# Side-chain changes in a minibinder for an Ideonella thioredoxin family protein

The binder covered a surface of an Ideonella thioredoxin family protein centred on the tryptophan, cysteine and proline of its thioredoxin motif, together with the adjoining helix and neighbouring loops. All structures were computer models, and every effect on binding was predicted from them rather than measured.

Target: MSTAESSPSSSPALLLACLCAAWCPTCVSYQEAFQALAAQHPEARLVWIDIEDHADALEAGDEDIPDIENFPTLLLLRDGQAVFHGTVLPHAQVAERLLQQAPSLRPLADASVRALARAVAGLAADPALDMG

Starting binder, 79 residues: MSEEEKEYYRRLREIIIEAFEKMKKALEEAGKESYNEMISLLELHINMLKGYSDEETKKYVKHSLPTFLEQMIEELKNQ

A model of the two together, with the target as the first chain:
Amino acid sequence: MSTAESSPSSSPALLLACLCAAWCPTCVSYQEAFQALAAQHPEARLVWIDIEDHADALEAGDEDIPDIENFPTLLLLRDGQAVFHGTVLPHAQVAERLLQQAPSLRPLADASVRALARAVAGLAADPALDMG
Amino acid sequence: MSEEEKEYYRRLREIIIEAFEKMKKALEEAGKESYNEMISLLELHINMLKGYSDEETKKYVKHSLPTFLEQMIEELKNQ
């Protein structure tokens, strides 16, 4: 259909990734809250990505990805496109607000963030990373 | 990591553990139930730091500590 904007009632496919590390105590404590949020939001896929365990897969593409400066870092994909990337306070309500705002967020233009989104989407093909 | 850098992070790890133990003690002595989650988080951070290598300490200081301090500040402000 050439008028795709005429279907406002369809829900976008949402994937929320938490990028973390097992050595990080903030990640250890946040993971439980993130898992509980996944149970409350079956309309979205919430995935947990240890960036050290998955370093090779995250860096496999030809494009540079952003350095993860602080933990936790969230990446939100709407219909496969990154619409949020950044360090957040480790509260479930921050991630929940992002899920609720996702239909109104604009795709991010930064090439490195888009490369990260492609790498994360590829990893998420493995359901073992799902928190729900 | 150089030997000088290892010594720096070993000392810093000890300082951070001491600071967190003092903060935990102060919150415990205040006795408010609203502090219990902060006390548990401090305990988690202390226990993990005690087992860290110097390289893990460097990662923690650079990539975890700033967010944890922001979390503690925000939670104290909400008291």

In the starting model, Leu44, His45 and Met48 of the binder's second helix gathered around target Pro25, and the binder's loop residue Tyr52 reached the backbone of target Trp23. The third helix ran from target Trp23 and Glu52, past Phe71, to Pro90. Each mutant was compared with the parent sequence, meaning the best design up to that point.

## 1. Ser64 to Asp

Binder Ser64, in the third helix, lightly brushed target residues Trp23 to Thr26 and Asn70. Changing it to Asp caused a large predicted loss, and the parent was kept. The mutant could not be placed reliably on the target, possibly because these surroundings accommodated a carboxylate poorly.

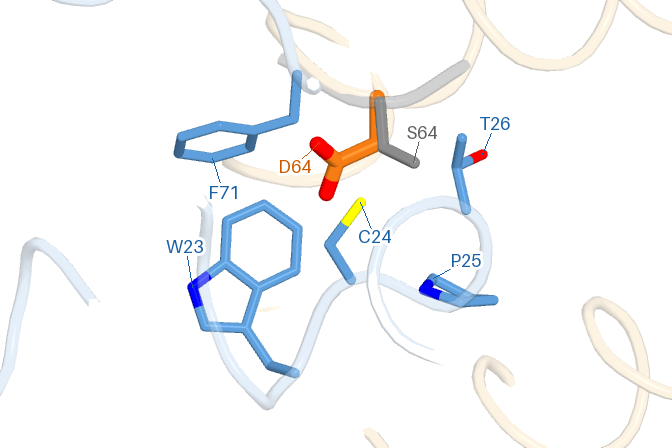
Ser64 to Asp, overlaid on the parent's pose near target Trp23 to Thr26, with the old side chain gray, the new one orange and target residues blue. Each close-up shows one of several predicted models, with close polar atoms joined by dashes; a bond that most other predictions lack is treated as absent in the text.

## 2. Tyr52 to Leu and Gln71 to Met

Binder Tyr52 hydrogen-bonded to the backbone of target Trp23, while binder Gln71 rested against target Pro90. Together, the changes gave a large predicted loss and were discarded. No dependable pose emerged. Leu cannot make the tyrosine's hydrogen bond, but the effects of the two changes could not be separated.

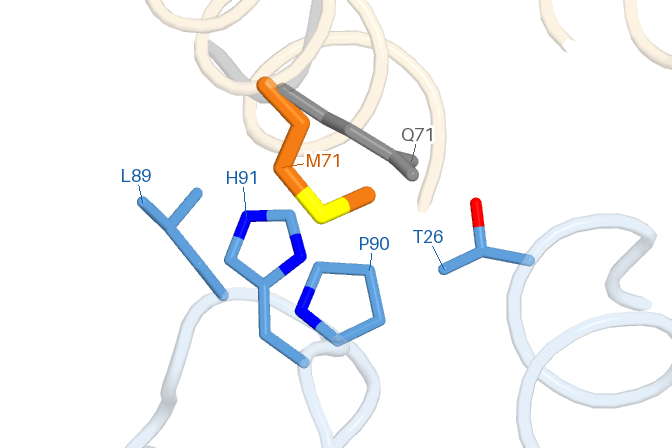
Gln71 to Met, overlaid on the parent's pose near target Leu89, Pro90 and His91.

## 3. Glu75 to Ser

Binder Glu75, late in the third helix, only grazed target His91. Ser produced a predicted gain, and this mutant became the parent sequence. The new residue made no consistent contact with the target, so the contacts did not explain the improvement.

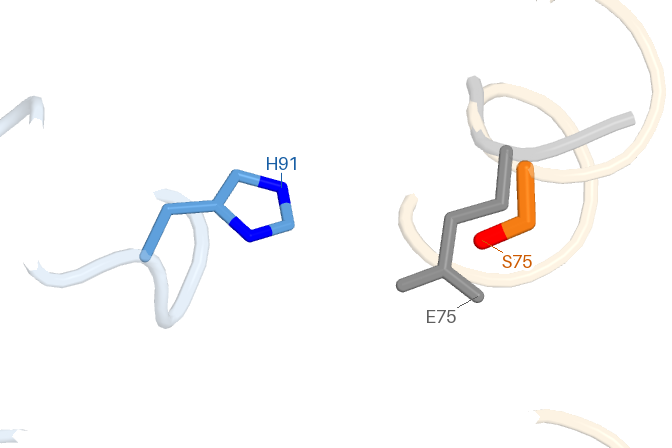
Glu75 to Ser beside target His91.

## 4. Ser64 to Asp with Ser75 present

In the new parent, binder Ser64 still lay loosely against target Trp23 to Thr26. The change to Asp brought a predicted loss and was dropped. The binder adopted a different pose, with Asp64 touching target Leu89 and hydrogen-bonding to His91. That new bond apparently did not compensate for leaving the earlier arrangement.

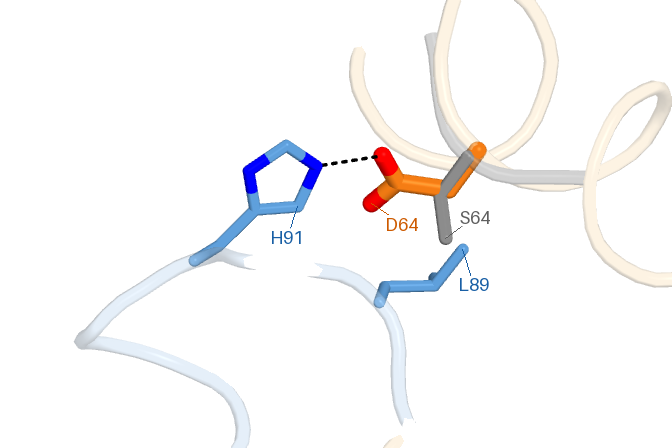
Ser64 to Asp near target Leu89 and His91, with the parent overlaid on the mutant's pose.

## 5. Tyr52 to Phe

This change kept the ring of binder Tyr52, the residue bonded to the backbone of target Trp23, but removed its hydroxyl. A predicted loss followed, leaving the parent in place. The mutant's position was uncertain, suggesting that the hydroxyl helped anchor the loop.

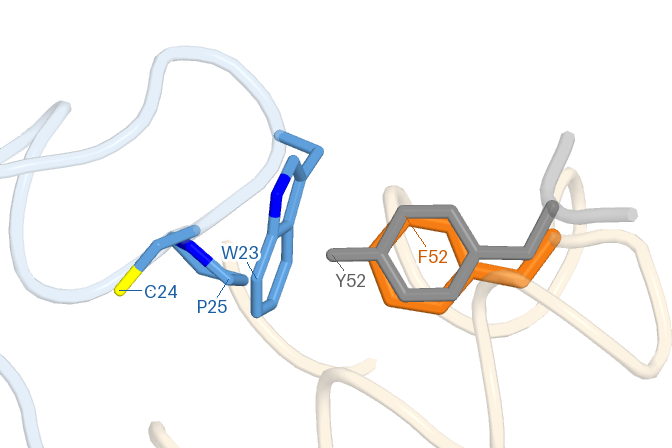
Tyr52 to Phe near target Trp23, Cys24 and Pro25.

## 6. Lys59 to Arg

Binder Lys59, in the third helix, lay along target Trp23 and formed a salt bridge with target Glu52. Arg was set aside after a large predicted loss. It preserved the charge yet yielded no reliable pose, so the site probably also depended on lysine's slimmer shape.

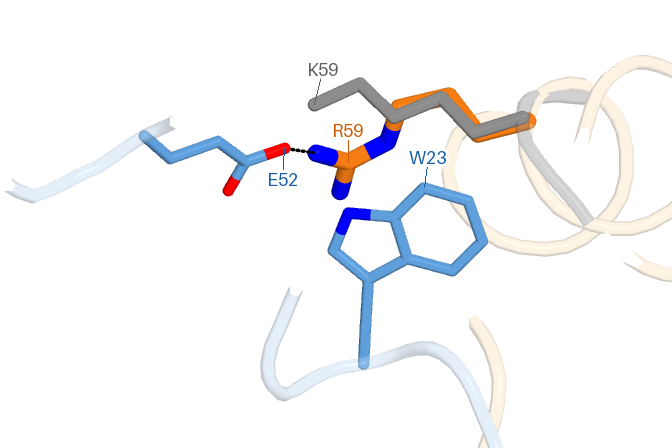
Lys59 to Arg beside target Trp23 and Glu52.

## 7. Glu56 to Ile

Binder Glu56, near the start of the third helix, had no persistent target contact. With Ile there, the predicted gain was large, and the change was carried forward. Ile56 settled against target Trp23, and binder Ser64 also came into closer contact with that residue. A branched hydrocarbon probably covered the indole ring better than a charged side chain that favors water.

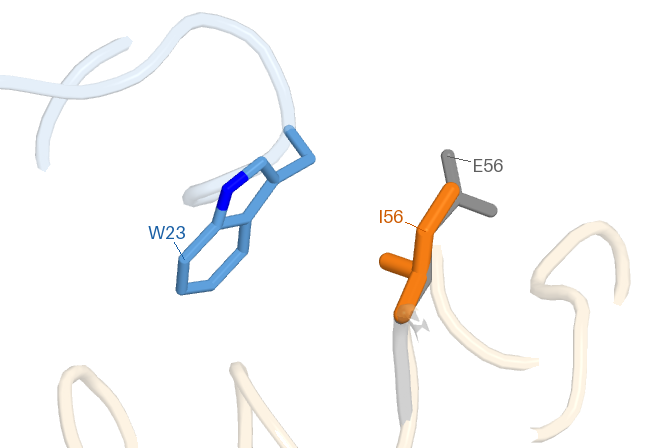
Glu56 to Ile beside target Trp23.

## 8. His63 to Met and Ser64 to Asp

Binder His63 hydrogen-bonded to the backbone of target Glu69, leaned on Phe71 and shared a main-chain hydrogen bond with it. Binder Ser64 touched target Trp23. The double mutant showed a predicted gain and became the parent sequence.

Met63 kept the main-chain bond and fitted against target Trp23, Glu69 and Phe71. Asp64 met target Cys24 and Thr26, hydrogen-bonding to the backbone and side chain of the latter. A carboxylate suits the exposed amide groups at the start of a helix, where Thr26 sits. Asp64 alone had brought predicted losses in earlier parents, so it may have needed Ile56, Met63 or both. Neither change in this pair could be credited separately.

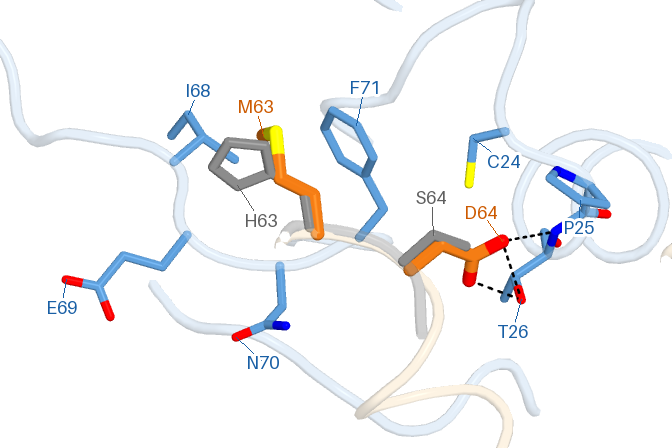
His63 to Met and Ser64 to Asp near target Cys24, Thr26, Glu69 and Phe71.

## 9. Asp64 to Pro

Binder Asp64 contacted target Cys24 and was hydrogen-bonded to Thr26. Pro led to a large predicted loss and was not retained. It touched target Asn70 instead, and binder Met63 and Thr67 lost their hydrogen bonds to the backbone of target Phe71. Proline probably distorted the helix as well as removing the polar side chain.

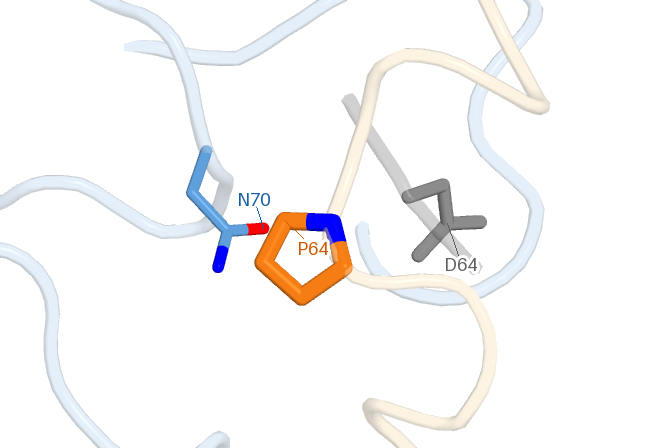
Asp64 to Pro near target Asn70, with the parent overlaid on the mutant's pose.

## 10. Met63 to Phe

Binder Met63 sat among target Trp23, Glu69 and Phe71. The Phe mutant registered a predicted loss, so Met stayed. Phe63 preserved those contacts and the main-chain bond, and also reached target Ile68. The contacts did not account for the loss, although a rigid ring may have fitted less easily than a flexible chain.

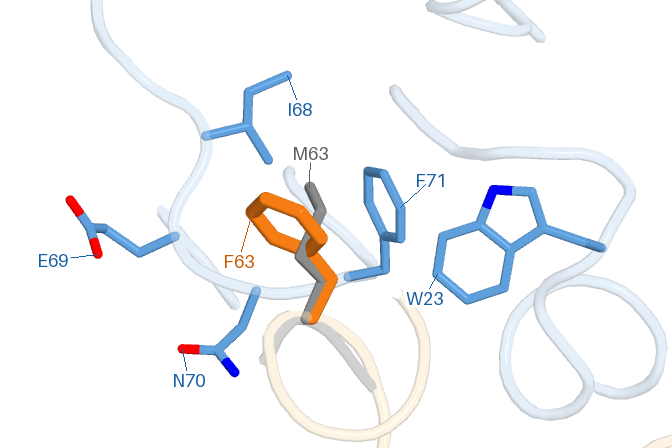
Met63 to Phe among target Trp23, Ile68, Glu69 and Phe71.

## 11. Phe68 to Arg

Binder Phe68, in the third helix, made only glancing contact with target Thr26. The predicted loss with Arg was large, and the parent stood. Arg68 lay against Thr26 and hydrogen-bonded to it, so the cost probably arose elsewhere, perhaps in the packing of the binder's own helices.

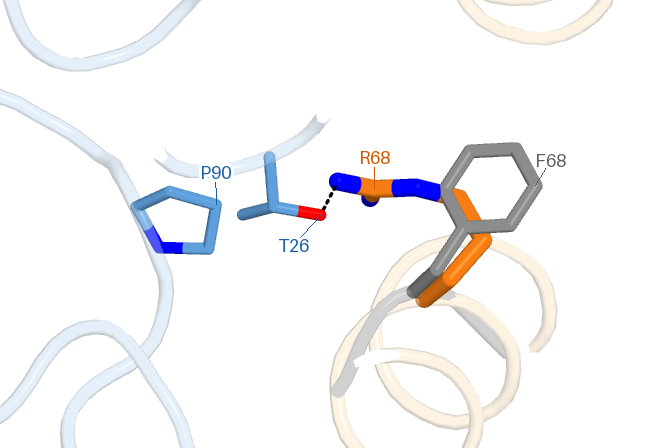
Phe68 to Arg near target Thr26 and Pro90.

## 12. Lys59 to Ala

Binder Lys59 still spanned target Trp23 and Glu52. Shortening it to Ala resulted in a large predicted loss, and Lys was retained. The models offered no trustworthy pose, consistent with removal of both the charge and the chain that covered the indole.

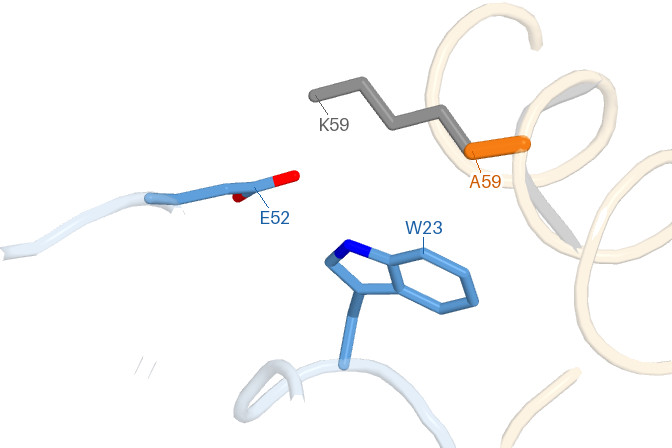
Lys59 to Ala, overlaid on the parent's pose beside target Trp23 and Glu52.

## 13. Asp64 to Phe

Here an aromatic ring replaced binder Asp64, the partner of target Cys24 and Thr26. The mutant was dropped with a large predicted loss. Its placement was unresolved; Phe cannot supply the side-chain hydrogen bonds and was probably too bulky for the site.

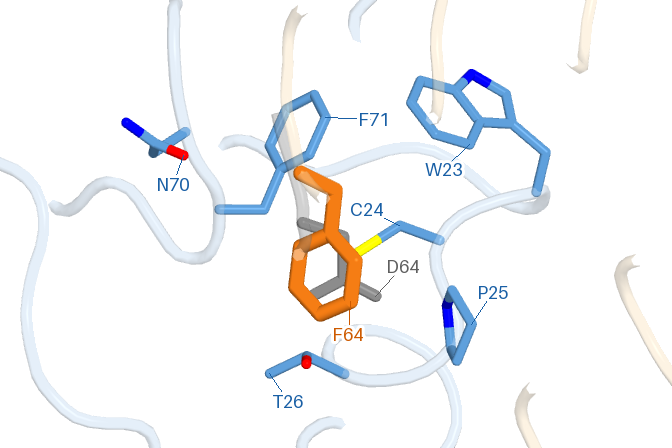
Asp64 to Phe near target Trp23 to Thr26, Asn70 and Phe71.

## 14. Met63 to Glu and Asp64 to Asn

Binder Met63 contacted target Trp23, Glu69 and Phe71, and binder Asp64 engaged target Cys24 and Thr26. Predicted binding was essentially unchanged, and the parent was kept.

Glu63 maintained the Trp23 and Phe71 contacts and the main-chain bond, but no longer touched Glu69. Asn64 lay against Trp23 and Cys24 and preserved the hydrogen bonds to Thr26, while binder Thr67 gained hydrogen bonds to target Asn70. Hydrogen bonding thus seemed more important than charge at position 64, though the changes may have offset each other.

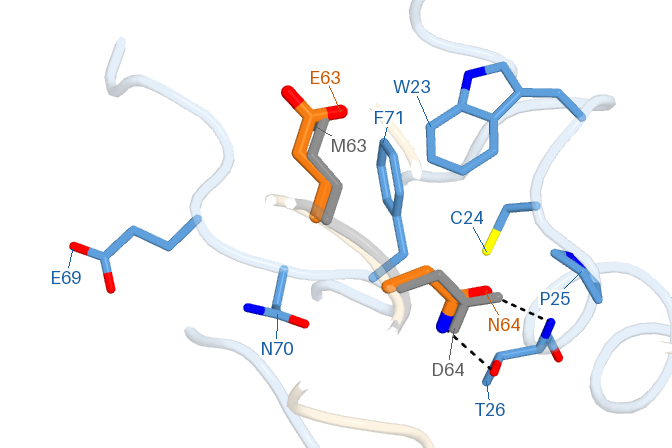
Met63 to Glu and Asp64 to Asn near target Trp23, Thr26, Asn70 and Phe71.

## 15. Leu41 to Phe and Lys59 to Gln

Binder Leu41, in the second helix, skimmed target Ser29, and binder Lys59 contacted target Trp23 and Glu52. A large predicted loss ruled out the pair. No clear binding arrangement was found. Gln cannot form the salt bridge, which fitted the earlier sensitivity of position 59, but Phe41 may also have contributed.

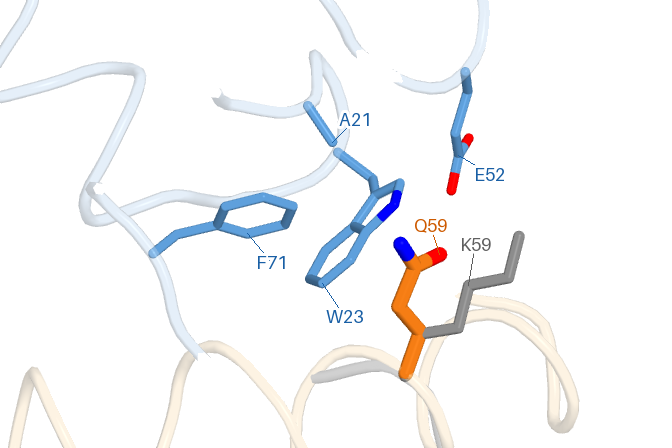
Lys59 to Gln, overlaid on the parent's pose near target Trp23 and Glu52.

## 16. Gln71 to Arg

Binder Gln71, in the third helix, rested on target Pro90. Arg incurred a large predicted loss and was not adopted. The pose became unreliable, perhaps because a longer, charged side chain suited the nonpolar proline ring poorly.

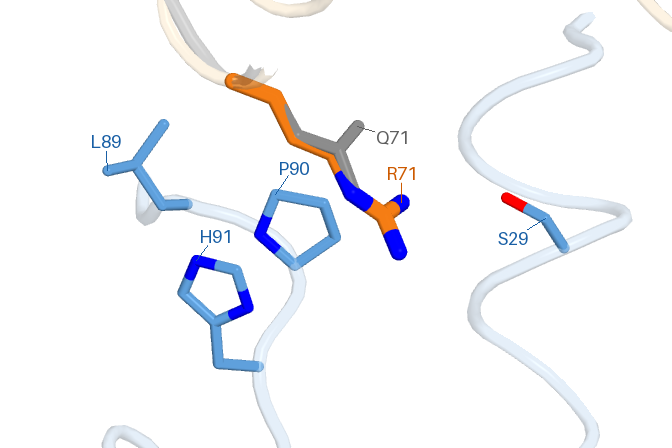
Gln71 to Arg, overlaid on the parent's pose near target Leu89, Pro90 and His91.

## 17. Met48 to Asp

Binder Met48, in the second helix, nestled against target Trp23, Pro25 and Val28. Changing it to Asp gave a large predicted loss, and the parent was kept. The mutant had no well-defined pose. A short, charged residue would probably leave this hydrophobic patch poorly covered and be costly to bury.

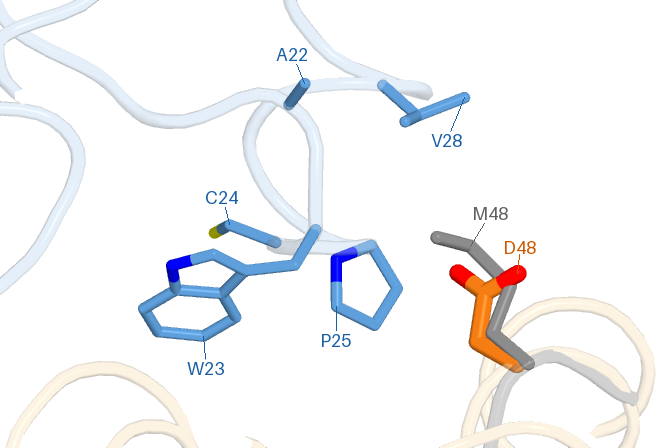
Met48 to Asp, overlaid on the parent's pose near target Trp23, Pro25 and Val28.

## The best design

Mutant 8 was the best overall, combining Glu56 to Ile, His63 to Met, Ser64 to Asp and Glu75 to Ser. It showed a large predicted gain over the starting binder, and its interface was modelled with confidence.

Final binder: MSEEEKEYYRRLREIIIEAFEKMKKALEEAGKESYNEMISLLELHINMLKGYSDEITKKYVKMDLPTFLEQMIESLKNQ

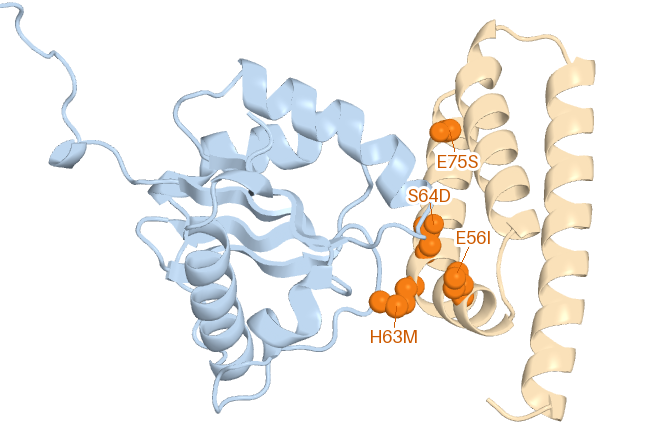
The final complex, with the target pale blue, the binder pale orange and side chains that differ from the start as orange spheres.

## What the predictions favored on this target

The predictions favored nonpolar cover for target Trp23, Pro25 and Val28, supplied by binder Leu44, Met48, Ile56, Tyr60 and Met63. Around this patch they favored specific polar partners: binder Tyr52 for the Trp23 backbone, Lys59 for target Glu52, and a small hydrogen-bonding residue at 64 for target Thr26. That residue was Asp once Ile56 and Met63 were present, or Asn when paired with Glu63.

Binder positions 63 and 67 held the backbone of target Phe71, with flexible Met preferred to Phe at 63. Farther along, binder Glu70, Gln71 and Glu74 met target Leu89, Pro90 and His91, respectively, and Ser was preferred to Glu at 75.

The predictions argued against Asp at binder position 48, removing the hydroxyl at 52, replacing Lys59 even with Arg, Pro or Phe at 64, and Arg at 68 or 71. An added contact did not by itself mean a predicted gain, and the value of a change could depend on the rest of the sequence.